Mutating a nanobody against Streptomyces chorismate mutase

The target is chorismate mutase from Streptomyces: MSPAPGPAAVRAVRGGITVAEDSPRQIADATRTLVGELLVRNGLERDAVISLIFTCSPDLTSDTPALALREDGWEVPALCAADTAWSGAPARTVRVLAHVTSCGPLAPVYLGDCAPTRPVQSPA

The starting nanobody, numbered sequentially along its chain: EVQLVESGGGLVQPGRSLTLSCAASGFISSDYNVGWYRQAPGKQRELVAAILVLKIYYADSVKGRFTISRDNAKNSIYLQMNSLRPEDTALYYCAAFDGYTFERYWGQGTQVTVSS

Structure prediction before any mutation:
Amino acid sequence: MSPAPGPAAVRAVRGGITVAEDSPRQIADATRTLVGELLVRNGLERDAVISLIFTCSPDLTSDTPALALREDGWEVPALCAADTAWSGAPARTVRVLAHVTSCGPLAPVYLGDCAPTRPVQSPA
Amino acid sequence: EVQLVESGGGLVQPGRSLTLSCAASGFISSDYNVGWYRQAPGKQRELVAAILVLKIYYADSVKGRFTISRDNAKNSIYLQMNSLRPEDTALYYCAAFDGYTFERYWGQGTQVTVSS
């Protein structure tokens, strides 16, 4: 039995994508792929997106995800920050936190081996 | 300016099959994400299946029973629905997303009713 829709509210959804290489084209293509899948998976109109906060892992230095969206004509408020550099962090990763107007729960989207996980401990 | 028109819905008994078709009037390049959504009365619209850049997505409730496909030469999108259940009863919508602007286009929907 499907749930009834909840009231529209500001909600957040996360995602990430592994980028094939540190180049402006690959970063832009990966960004479009990630954002497109986030919208499709969650049934969102682009006008429902309030803001996008991207992070890039330290090995992605050639361009910024937010610029690619602006150049394609979507003037959503967006920025890009540096990701935390730690021993478990996946390489060549663009992450996003999207704030949207939505009536229901949202599903995160991870493309490639970039989902946030803790390292696996070996048994004794 | 893309317009989408769904067809192939109807009343069927549980366990039967239907094929939904979606004809586009207007250009849909391979860069578009395309999908089928469904909405039962009083419920949220949900994604059923999509052809995305990196993968084909299916909702858990339809995996193994439904198959999405597209024919770019015919500018058409299909949903093969096998082993239909009463829970699949809904208005089914075809959708296309521009891969660069993210503008979304909807069809008007086709009704699928699965009842004994």

All structures and outcomes are computed rather than measured, with each effect inferred by comparing predicted interfaces.

What happens on mutating the binder's serine 29 to aspartate, in CDR1?

Prediction: The mutation is predicted to be tolerated. Neither side chain makes lasting contact with the target, and the starting design is kept.

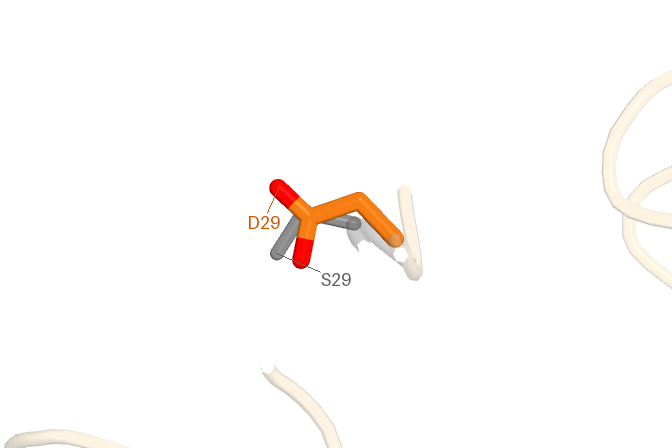
Serine 29 to aspartate, with the old side chain gray, the new one orange, and no target residues (blue elsewhere) near enough to draw. Each close-up shows one of several predicted models, with close polar atoms joined by dashes; the text counts only contacts that most of the models share.

What about phenylalanine 102 to leucine, in CDR3?

Prediction: This variant is predicted to bind more weakly and is dropped. Phe102 nestles among the target's Arg32, Val35, Gly36, Leu39, Arg46, Leu69 and Trp74. Leucine no longer reaches Arg32 or Leu69, and probably underfills this largely hydrophobic pocket.

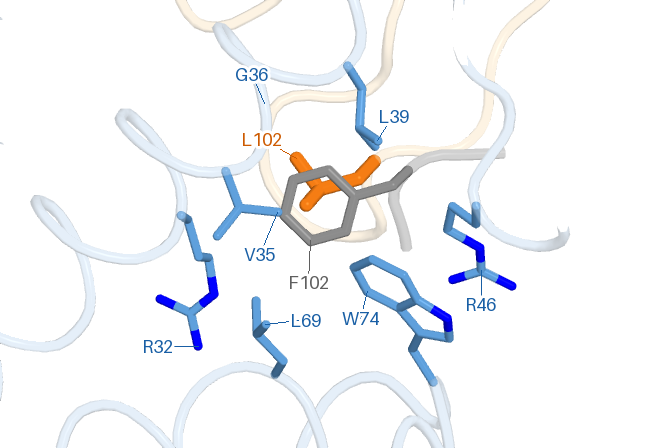
Phenylalanine 102 to leucine, among target Arg32, Leu39, Leu69 and Trp74.

How does mutating threonine 101 to tyrosine, also in CDR3, fare?

Prediction: It underperforms badly in silico, so threonine stays. The Thr101 backbone hydrogen-bonds to target Arg46, whereas the variant cannot be placed reliably. The ring may be too bulky, but there are no dependable contacts to confirm that.

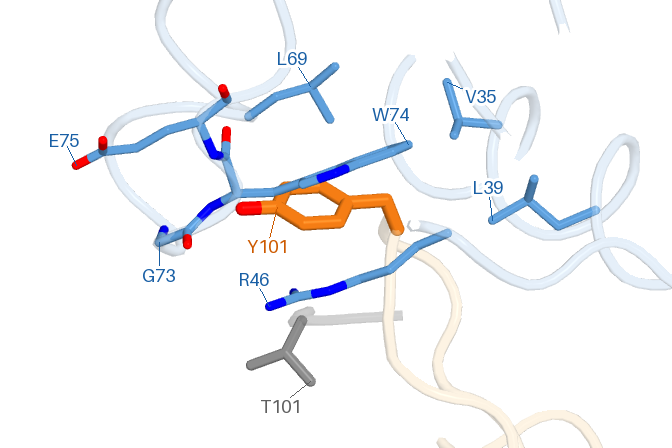
Threonine 101 to tyrosine, laid onto the earlier pose near target Arg46 and Trp74.

What follows from asparagine 33 to isoleucine in CDR1, with glycine 99 to leucine in CDR3?

Prediction: The pair is predicted to bind more tightly and becomes the best design so far. Ile33 retains asparagine's contact with target Val40 and adds Glu37, while Leu99 only brushes target Arg32 and Gly36. Nearby, the binder's Val53 gains a backbone hydrogen bond to Glu37 as its Lys55 loses a salt bridge there. Added hydrophobic packing may help, though neither mutation can be credited alone.

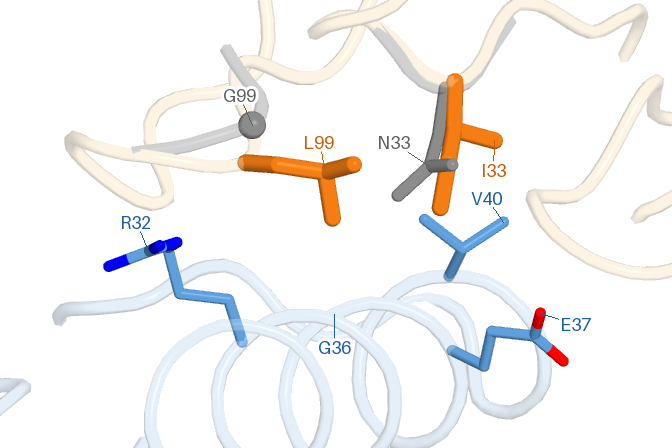
Asparagine 33 to isoleucine and glycine 99 to leucine, with target Arg32, Gly36, Glu37 and Val40.

On that design, what do glutamate 103 to threonine and arginine 104 to isoleucine do in CDR3?

Prediction: Modelled binding is about unchanged, and neither is adopted. The salt bridges from Glu103 to target Arg46 and from Arg104 to target Glu45 disappear, and Ile104 rests against Glu45 instead. Either the bridges contribute little or new contacts compensate.

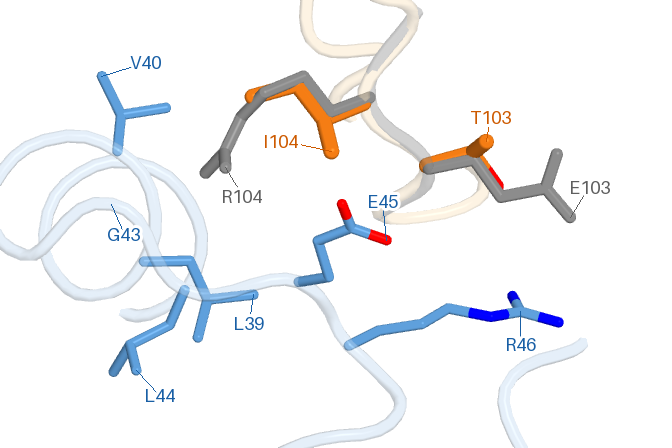
Glutamate 103 to threonine and arginine 104 to isoleucine, near target Glu45 and Arg46.

How does phenylalanine 97 to tyrosine, in CDR3, combine with glutamate 103 to aspartate?

Prediction: The combination is predicted to be highly damaging and is discarded. Asp103 keeps the salt bridge to target Arg46 but stops packing against it. Tyr97 holds target Leu39 and Val40 but loses Gly36. A hydroxyl may suit this nonpolar patch poorly, although the two effects cannot be separated.

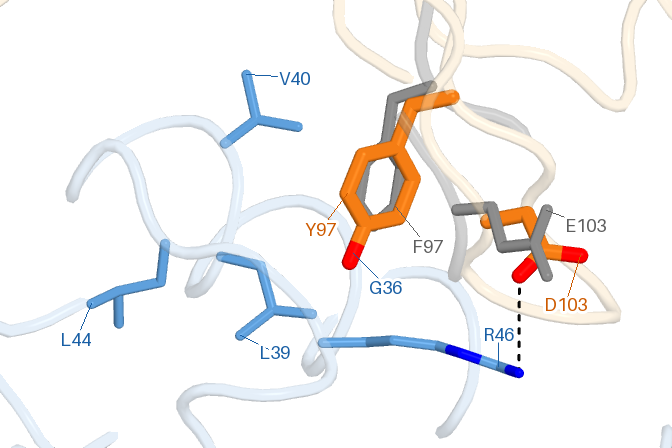
Phenylalanine 97 to tyrosine and glutamate 103 to aspartate, with target Gly36, Val40 and Arg46.

What comes of threonine 101 to glutamine with phenylalanine 102 to isoleucine?

Prediction: The variant is predicted to bind much more weakly and is set aside. Gln101 adds hydrogen bonds to the target backbone at Leu44 and Arg46, but Ile102 meets only target Gly73 and Trp74. The binder shifts, and its framework Tyr37 loses a hydrogen bond to target Val40.

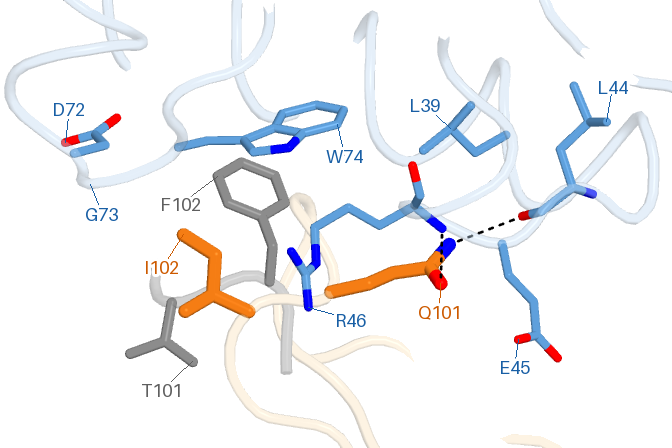
Threonine 101 to glutamine and phenylalanine 102 to isoleucine, near target Arg46 and Trp74, with the old binder laid onto the new pose.

And phenylalanine 102 to isoleucine alone?

Prediction: It underperforms in silico, though less severely, and Phe102 stays. Of the target pocket, isoleucine touches only Arg46 and Trp74. As with leucine, a smaller aliphatic group seems a poor substitute for the ring. The milder loss suggests that Gln101 added to the previous damage.

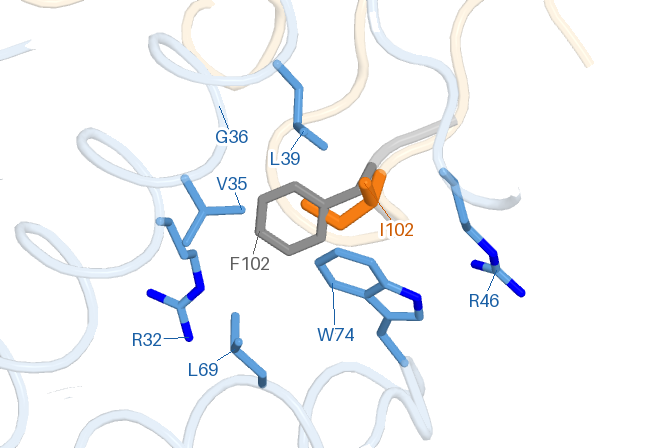
Phenylalanine 102 to isoleucine, among target Val35, Leu39, Arg46 and Trp74.

What is the effect of tyrosine 100 to glutamate and arginine 104 to aspartate, both in CDR3?

Prediction: Far weaker binding is predicted, so neither is kept. Tyr100 lay against target Arg32, which Glu100 merely grazes. Asp104 puts a negative charge beside target Glu45, plausibly turning arginine's attraction into repulsion, and lacks its hydrogen bonds to the target backbone at Leu39 and Leu44.

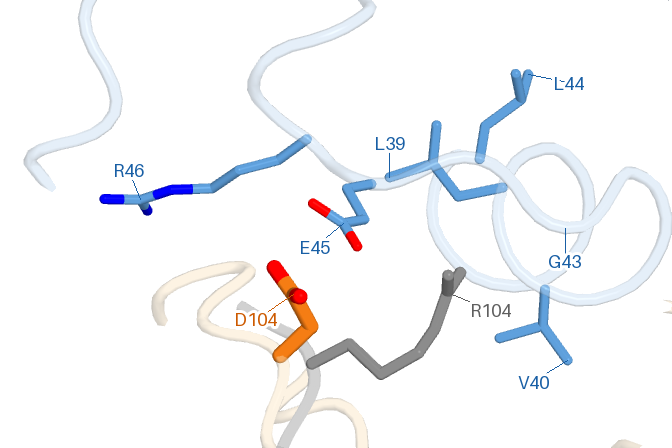
Arginine 104 to aspartate, near target Leu39, Leu44 and Glu45.

What about leucine 99 to histidine with threonine 101 to glutamine?

Prediction: These mutations are predicted to be damaging together and are left behind. His99 sits more closely on target Arg32, while Gln101 keeps the backbone bond to target Arg46 and adds a hydrogen bond to Asp72. These contacts do not explain the loss.

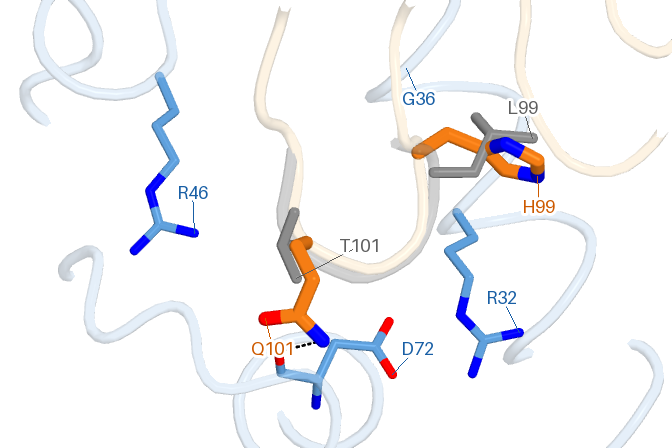
Leucine 99 to histidine and threonine 101 to glutamine, with target Arg32, Arg46 and Asp72.

How does valine 53 to leucine, in CDR2, fare with threonine 101 to tryptophan?

Prediction: In silico the variant underperforms by a wide margin and is dropped. Val53 contacted target Thr33 and Glu37, but now no trustworthy binding arrangement emerges. The echo of Tyr101 suggests trouble with large rings there, although Leu53 may contribute.

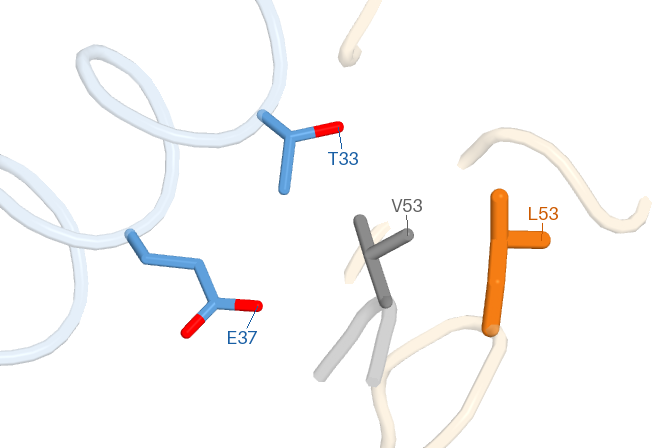
Valine 53 to leucine, laid onto the earlier pose beside target Thr33 and Glu37.

What results from tyrosine 57 to arginine, in CDR2, with leucine 99 to methionine?

Prediction: The pair is predicted to bind far more weakly and is not retained. Tyr57 leaned on target Arg41, where Arg57 brings like charges together, and the binder's Leu47 loses target Val40. Repulsion is a plausible cause, but Met99, now against target Thr33 and Gly36, cannot be ruled out.

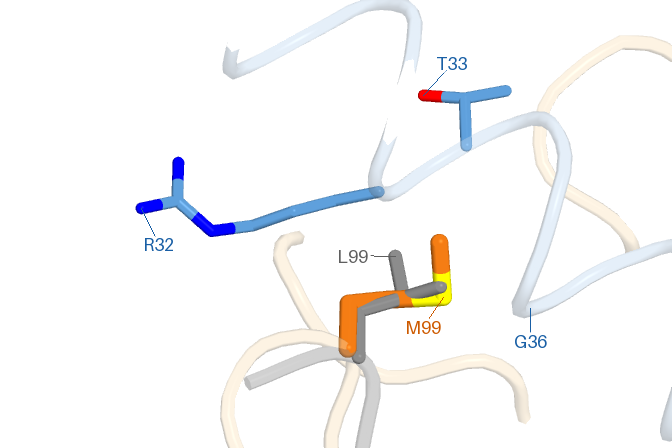
Leucine 99 to methionine, with target Arg32, Thr33 and Gly36.

What does valine 53 to proline do?

Prediction: Proline is predicted to be tolerated, without displacing the best design so far. Lacking a backbone NH, it gives up the hydrogen bond to target Glu37, yet it packs against both that residue and Thr33, which may compensate.

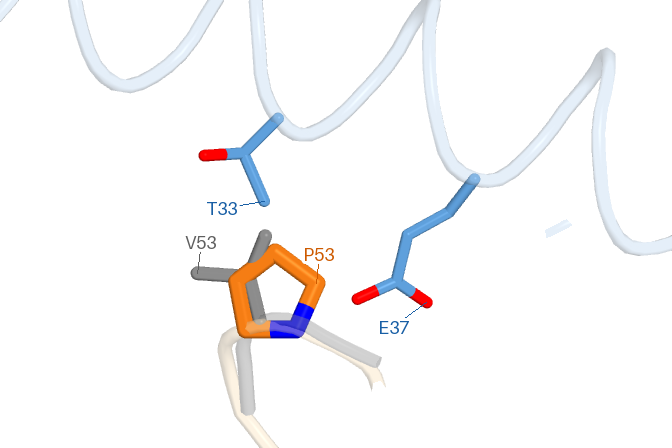
Valine 53 to proline, beside target Thr33 and Glu37.

How do tyrosine 100 to arginine and glutamate 103 to arginine fare?

Prediction: Together they outperform the best design so far in silico and are carried forward. Arg100 only skims target Arg32 and Glu71. Arg103 still lies against target Arg46, but a like-charge pairing replaces the salt bridge. The contacts leave this gain unexplained.

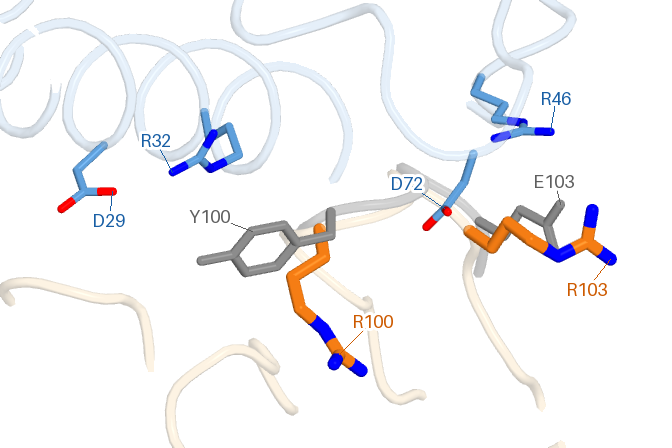
Tyrosine 100 to arginine and glutamate 103 to arginine, with target Asp29, Arg32, Arg46 and Asp72.

On that background, what about arginine 104 to phenylalanine?

Prediction: The mutation is predicted to be advantageous and joins the best design so far. Arginine's salt bridge to target Glu45 and hydrogen bond to Leu44 give way to a ring spread over target Val40, Gly43, Leu44 and Glu45. Broad packing seems worth more than charge pairing here, consistent with the neutral variant in which Ile104 reached only Glu45.

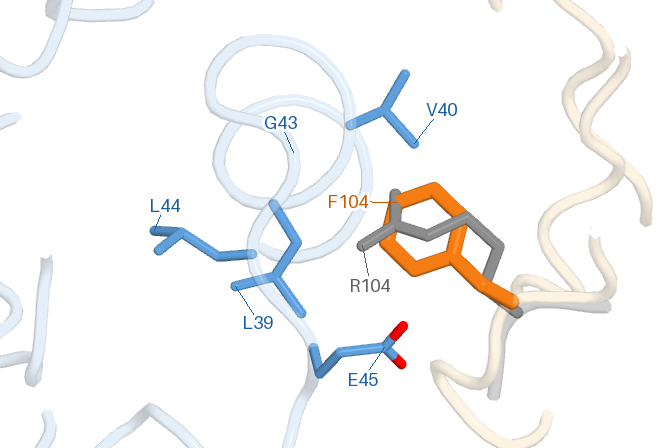
Arginine 104 to phenylalanine, with target Val40, Gly43, Leu44 and Glu45.

What follows from isoleucine 33 to histidine with phenylalanine 102 to tryptophan?

Prediction: This variant is predicted to bind more weakly and is not adopted. His33 still touches target Val40. Trp102 gains a hydrogen bond to target Asp72 but loses Leu39, and the binder's Val53 parts from target Thr33 and Glu37. The larger ring may seat differently, though histidine could also be responsible.

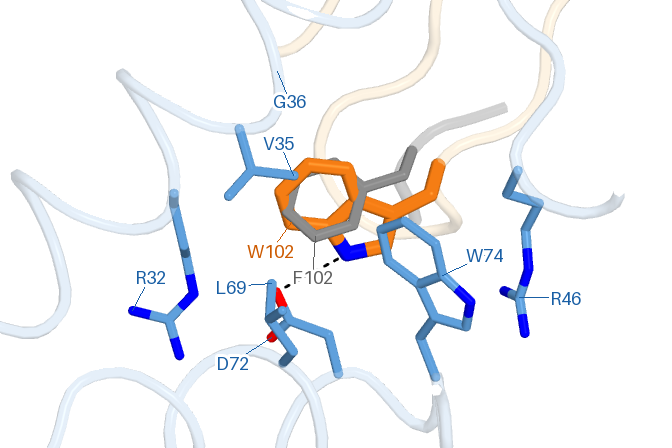
Phenylalanine 102 to tryptophan, among target Arg32, Leu69, Asp72 and Trp74.

The best design overall carries Ile33, Leu99, Arg100, Arg103 and Phe104, and is predicted to bind far more tightly than the start, with a confidently modelled interface: EVQLVESGGGLVQPGRSLTLSCAASGFISSDYIVGWYRQAPGKQRELVAAILVLKIYYADSVKGRFTISRDNAKNSIYLQMNSLRPEDTALYYCAAFDLRTFRFYWGQGTQVTVSS

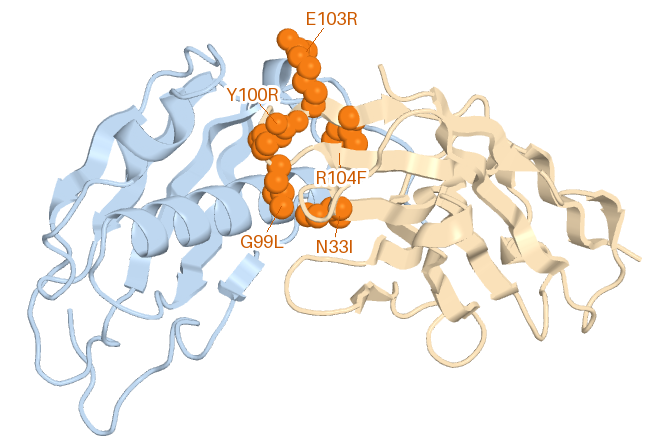
The final complex, with the target pale blue, the binder pale orange and side chains that differ from the start as orange spheres.

The predictions favor a binder that covers the target's surface from Arg32 to Arg46 with well-fitted nonpolar side chains. Phenylalanine is preferred at binder position 102, in the pocket by target Leu39, Leu69 and Trp74, and at 104, across target Val40 and Gly43 to Glu45. Threonine suits binder position 101, whose backbone bonds to target Arg46. Evidence from paired mutations alone supports keeping the binder's Phe97 and Tyr57, and adding Ile33 with Leu99 and Arg100 with Arg103.

Binder positions 29 and 53 allow some change, and the salt bridges appear dispensable. The predictions disfavor smaller aliphatic residues at 102 and large rings at 101, and, less certainly, a negative charge at 104 or a positive one at 57.